# Editing a minibinder against a VapC family toxin

The surface this binder covers combines strands with exposed backbone, nonpolar side chains and loops dotted with acidic residues. It belongs to a type II toxin-antitoxin system VapC family toxin from a Euryarchaeota archaeon. The 71-residue minibinder meets it with its second and third helices.

Target sequence: MKTFDSWAWIEYLKGSKAGAIVRAMVESDEVLSTPAVCLAEIKGKYLSEGRDPEDPLRFVKSRTSIIDVDAGVAEEAADLKFDHGLHMVDALVLACARTLAADLVTGDRHFRGIDGVVMLES

Starting binder: QSKLSEEEFEVLEKEFLALFRKTKKQNLVSISKVQQEFIKELRASGDYSREEIKELGERIKEKAKEEIKKQ

The predicted pose of the binder on its target:
Amino acid sequence: MKTFDSWAWIEYLKGSKAGAIVRAMVESDEVLSTPAVCLAEIKGKYLSEGRDPEDPLRFVKSRTSIIDVDAGVAEEAADLKFDHGLHMVDALVLACARTLAADLVTGDRHFRGIDGVVMLES
Amino acid sequence: QSKLSEEEFEVLEKEFLALFRKTKKQNLVSISKVQQEFIKELRASGDYSREEIKELGERIKEKAKEEIKKQ
Repeated sequence: MKTFDSWAWIEYLKGSKAGAIVRAMVESDEVLSTPAVCLAEIKGKYLSEGRDPEDPLRFVKSRTSIIDVDAGVAEEAADLKFDHGLHMVDALVLACARTLAADLVTGDRHFRGIDGVVMLES
Repeated sequence: QSKLSEEEFEVLEKEFLALFRKTKKQNLVSISKVQQEFIKELRASGDYSREEIKELGERIKEKAKEEIKKQ
């Protein structure tokens, strides 16, 4: 199973070079999940650009399962934030992937060198 | 420390497939949803290592994909 963060989804949606790598996974038979907090980040980016987020959010929810931030995820995120010096949102994203023993797919350099992260290059 | 035996994996795979077969739609998203709940329960038990759960996740994913192809 792969977990996509907002970085991976945004590159996919805008059709960048890194987004083509993400698209190959989206169009494959790969089993995907998305942290719920990443829906907020995707929506926020569209709203800040004056764009309608409805179609991209519908697609993400139709192609992946959504991982909720429950108490267990939140507590693990604190440990990951402390251990890796991550910002809170990044720590929550990593915790969501970790609860499923899934690899996190991202190009956010803050995750570089963390076990269980597939780094995309931009 | 201890790795799951093949027989132990097969028991867990059968339990997962029983849950998956109860879903109304059997597609990649329903695999993801059922796998999410199944793995979450196994982690909460404390009986399995991260490596064991990761291996199980790949096995049940492939079994569920095979189930879809039979339909």

All structures and binding outcomes here are computed, not measured. Each round makes one edit to the working design, the best binder so far.

## Round 1: K54L

Problem: The binder's K54, in helix 3, forms a salt bridge with target D103. Is K54L favourable or unfavourable?

Solution: Strongly unfavourable, by prediction. No reliable pose emerges, probably because leucine leaves the aspartate without its charge partner. K54 stays.

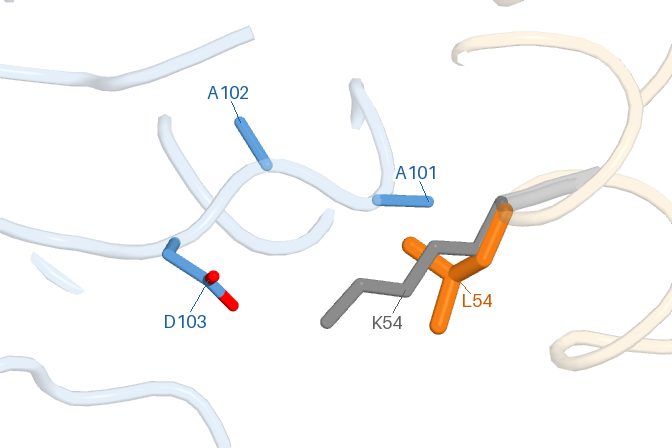
K54L overlaid on the earlier pose, with the old side chain gray, the new one orange, and target A101, A102 and D103 blue. Each close-up shows one of several predicted models, with close polar atoms joined by dashes; the text counts only contacts that most of the models share.

## Round 2: R43L

Problem: In helix 2, R43 pairs with target E76, hydrogen-bonds to the backbone of target R98 and T99, and rests against T99. What verdict would you give R43L?

Solution: Neutral; predicted binding is flat. Leucine still touches T99 while binder R50 takes over the bonds to E76 and R98, which may compensate. R43 stays.

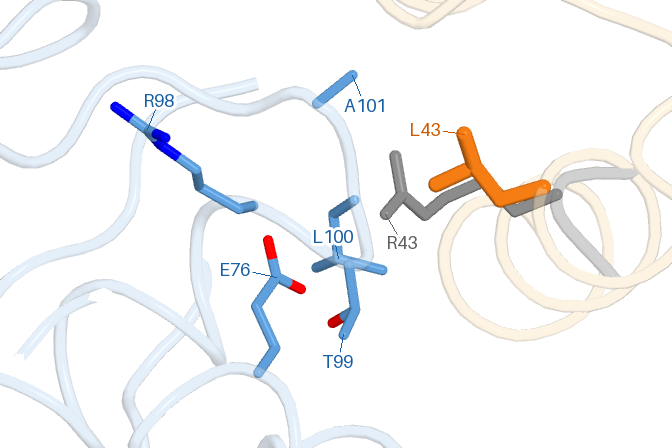
R43L beside target E76, R98 and T99.

## Round 3: L28Q

Problem: L28, in helix 2, lies against target D29. Should L28Q be avoided?

Solution: Yes, predicted binding drops sharply. The pose becomes uncertain, hinting that leucine's nonpolar shape matters even beside an acid. L28 stays.

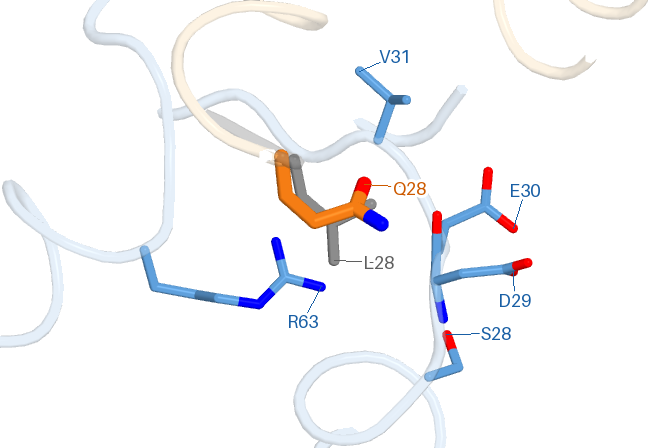
L28Q near target D29 and R63.

## Round 4: L28K

Problem: Lysine puts a positive charge where that same leucine meets target D29. Briefly: L28K and binding?

Solution: Modelled binding is badly impaired, with no dependable pose. Both polar replacements suggest that nonpolar packing counts for more here than a possible polar bond. L28 remains.

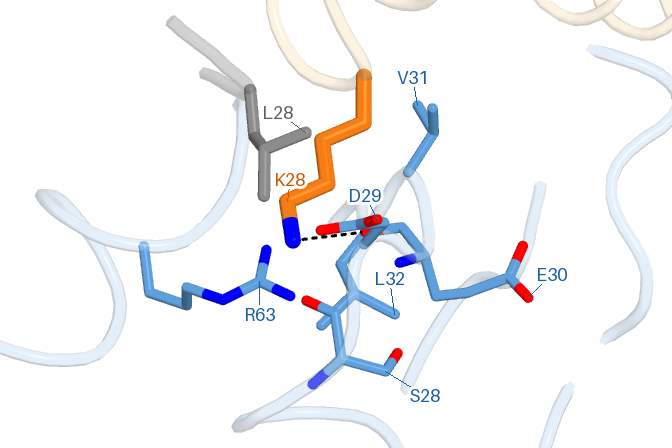
L28K near target D29 and E30.

## Round 5: E58L

Problem: E58, in helix 3, hydrogen-bonds to the backbone of target M1. Does E58L make the binder stickier?

Solution: No, it is predicted to be less sticky, and its placement is uncertain. Leucine's side chain cannot hydrogen-bond, which may contribute. E58 stays.

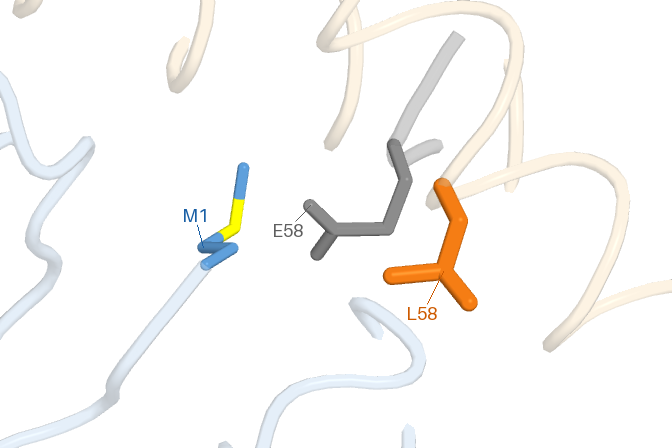
E58L beside target M1.

## Round 6: R50K

Problem: R50, in helix 3, pairs with target D115 but also presses against the target's like-charged R98. Is R50K favourable or unfavourable?

Solution: Neither; it looks neutral in the model. Lysine makes no lasting contact, so losing both attraction and repulsion may even out. R50 stays.

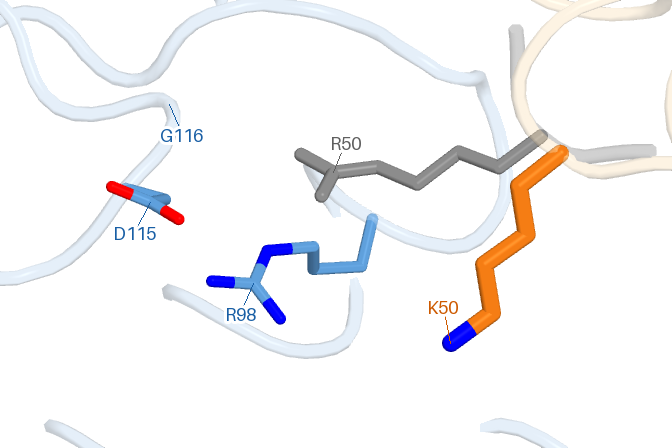
R50K with target R98 and D115.

## Round 7: R50E

Problem: R50E reverses the charge that sits by target R98 and D115. What is your verdict?

Solution: Unfavourable; predicted binding falls steeply, and the edit is dropped. No convincing pose appears, but repulsion from D115 could outweigh any attraction to R98.

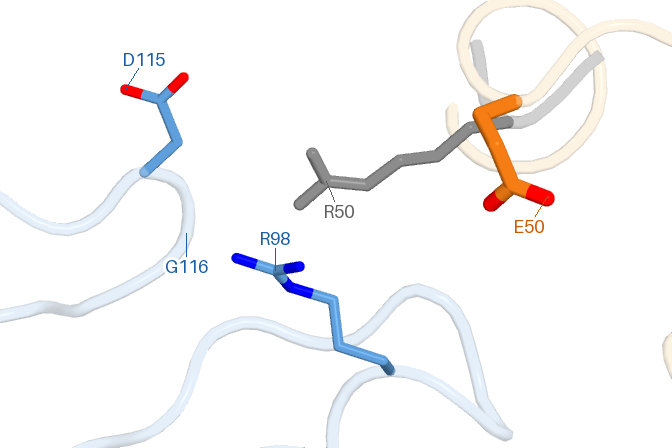
R50E with target R98 and D115.

## Round 8: R50Y

Problem: R50Y swaps the arginine contacting target R98 and D115 for an aromatic residue. Should it be avoided?

Solution: No, it greatly boosts predicted binding. Tyrosine nestles against target R98 and A101, and binder I53 also reaches A101, although binder positions 40, 43 and 50 lose their salt bridges. The ring probably supplies packing that lysine lacks, without either charge conflict. R50Y joins the working design.

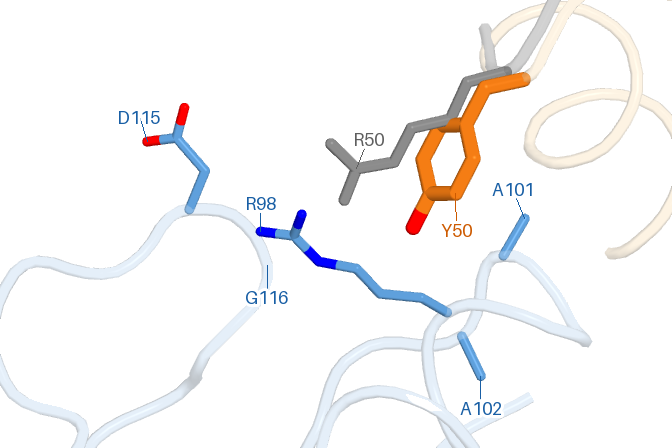
R50Y with target R98, A101 and D115.

## Round 9: Q36L

Problem: Q36, in helix 2, hydrogen-bonds to the target's S65 and I66 backbone, and touches its I67 and L100. Briefly: Q36L and binding?

Solution: It impairs predicted binding. Leucine contacts target T99 and L100, which apparently cannot make up for the hydrogen bonds to the strand. Q36 stays.

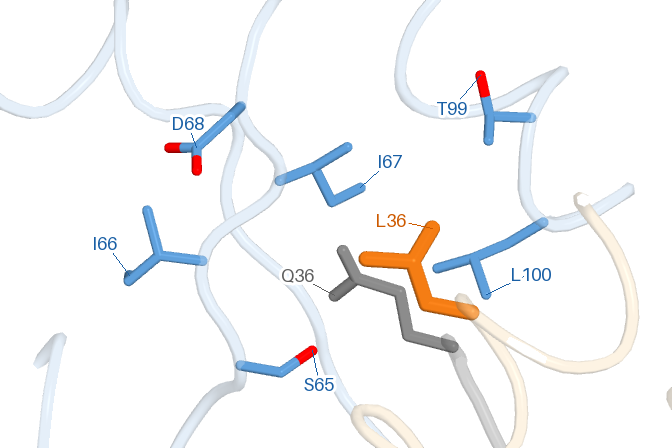
Q36L among target S65, I66, T99 and L100.

## Round 10: I39M

Problem: I39, in helix 2, leans on target L100. Does I39M make the binder stickier?

Solution: No, far less sticky in the model. Methionine only grazes target T99 and L100, suggesting that branched isoleucine fits better than a flexible chain. I39 stays.

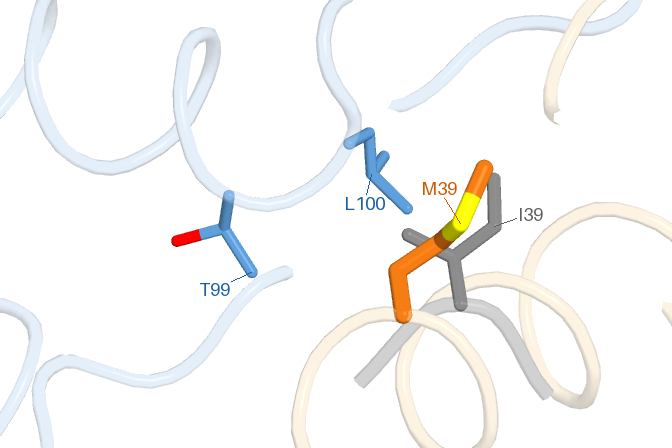
I39M beside target T99 and L100.

## Round 11: G57S

Problem: G57, in helix 3, has no consistent target contact. Is G57S favourable or unfavourable?

Solution: Neither; the prediction is about level. Serine brushes target M1 and L100, seemingly too lightly to matter. G57 stays.

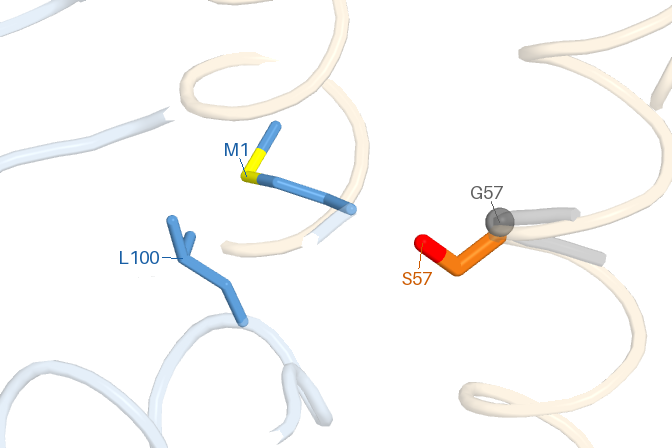
G57S near target M1 and L100.

## Round 12: V29A

Problem: V29, in helix 2, sits against target R63 and T64. What verdict would you give V29A?

Solution: Neutral; computed binding is flat. Alanine retains only R63, but binder L28 and S32 gain contacts with target R63 and S65 respectively, perhaps offsetting the loss. V29 stays.

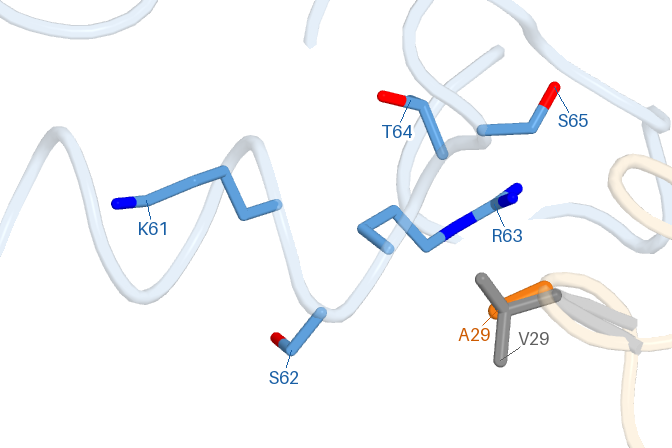
V29A beside target R63 and T64.

## Round 13: Q36E

Problem: Q36E turns the amide bonded to target S65 and I66 into a similarly sized acid. Should it be avoided?

Solution: Yes, expected binding drops heavily. Glutamate keeps only the contact with target L100. Unlike glutamine, its charged side chain cannot donate a hydrogen bond, which the strand probably requires. Q36 stays.

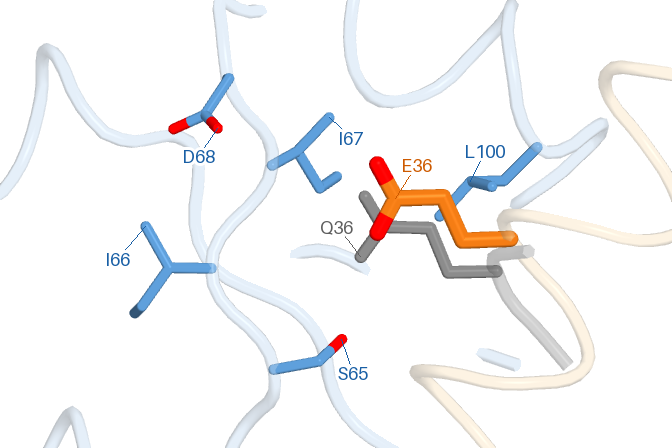
Q36E among target S65, I66, D68 and L100.

## Round 14: I31F

Problem: I31, in helix 2, makes a nonpolar contact with target V31. Briefly: I31F and binding?

Solution: Predicted binding suffers badly, and no trustworthy pose results. The ring may be too bulky for this spot. I31 stays.

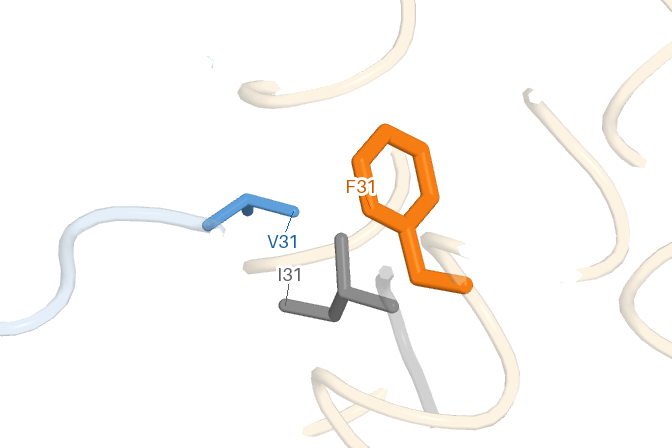
I31F beside target V31.

## Round 15: Q36N

Problem: Q36N keeps the amide but shortens the side chain that reaches target S65, I66, I67 and L100. Is the binder stickier?

Solution: No, it is predicted to be much less sticky. Asparagine holds S65 and L100 but loses I66 and I67. Every replacement tried loses these, suggesting that both reach and chemistry matter. Q36 remains.

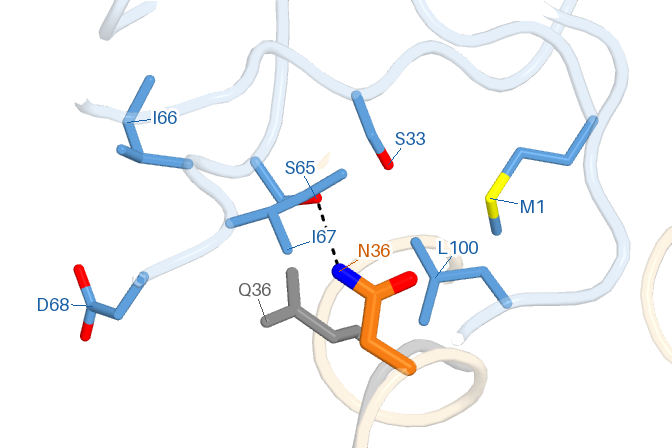
Q36N among target S65, I66, I67 and L100.

## Round 16: K33E

Problem: K33, in helix 2, rests on target S65. Is K33E favourable or unfavourable?

Solution: Unfavourable in the model. Glutamate scarcely reaches S65, and binder K40 and R43 trade contacts around target T99 and L100 for salt bridges, apparently a poor exchange. K33 stays.

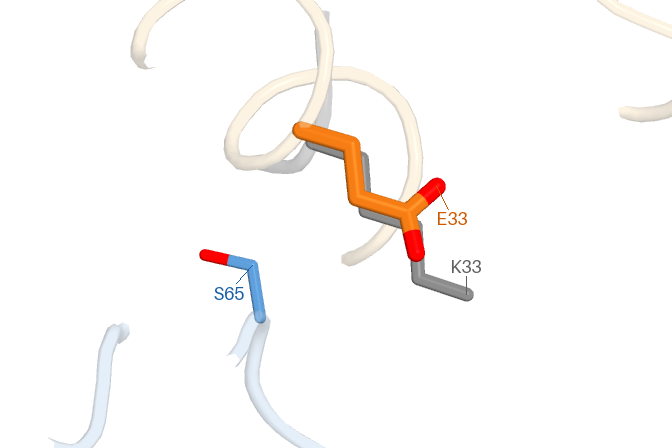
K33E beside target S65.

## Round 17: K61E

Problem: K61, in helix 3, forms a salt bridge with target E30 and touches target V31. What verdict would you give K61E?

Solution: Favourable; predicted binding goes up. Glutamate keeps V31, lies against target M1 and hydrogen-bonds to its backbone in place of binder E58. Binder V29 also gains target S62. These contacts plausibly outweigh the lost salt bridge. K61E joins the working design.

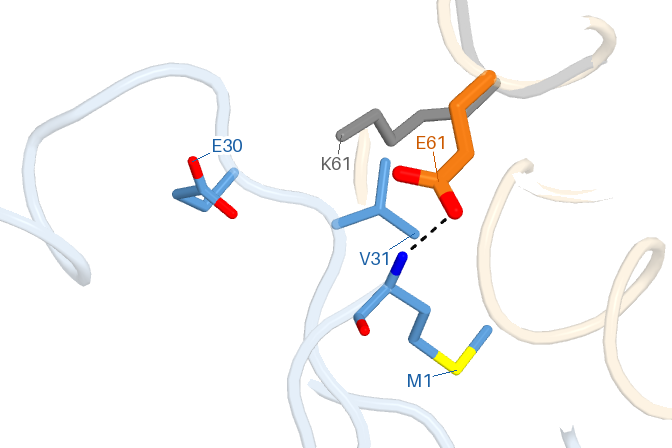
K61E with target M1, E30 and V31.

## The final design: R50Y and K61E

The best design carries R50Y and K61E. It is predicted to bind far better than the starting binder, with a confidently modelled interface.

Final sequence: QSKLSEEEFEVLEKEFLALFRKTKKQNLVSISKVQQEFIKELRASGDYSYEEIKELGERIEEKAKEEIKKQ

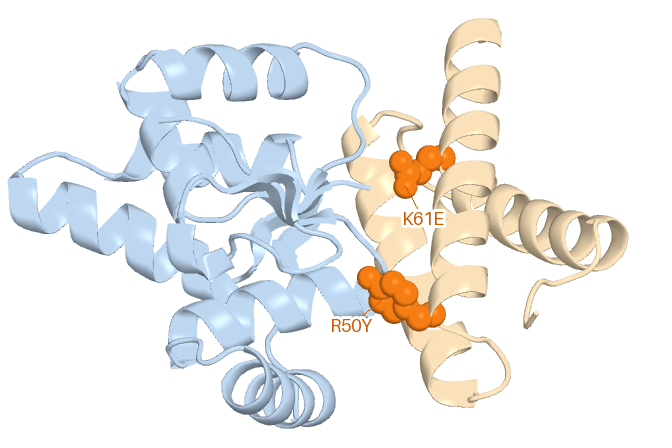
The final complex, with the target pale blue, the binder pale orange, and R50Y and K61E as orange spheres.

## What this target wants from a binder

On helix 2, the predictions favour glutamine at 36, long enough to hydrogen-bond with the target's strand backbone. Around it they favour branched, nonpolar L28, I31 and I39, facing target D29, V31 and L100, and lysine over glutamate at 33.

On helix 3, they favour an uncharged aromatic at 50 against target R98 and A101, lysine at 54 for target D103, and glutamate at 61 beside target M1. Binder positions 29, 43 and 57 tolerate the replacements tried.

The predictions argue against polar residues at binder position 28, a bulky ring at 31, methionine at 39, an acid at 50, leucine at 54 or 58, and replacing Q36. Salt bridges alone are a poor guide: both retained edits give one up while gaining packing against the target.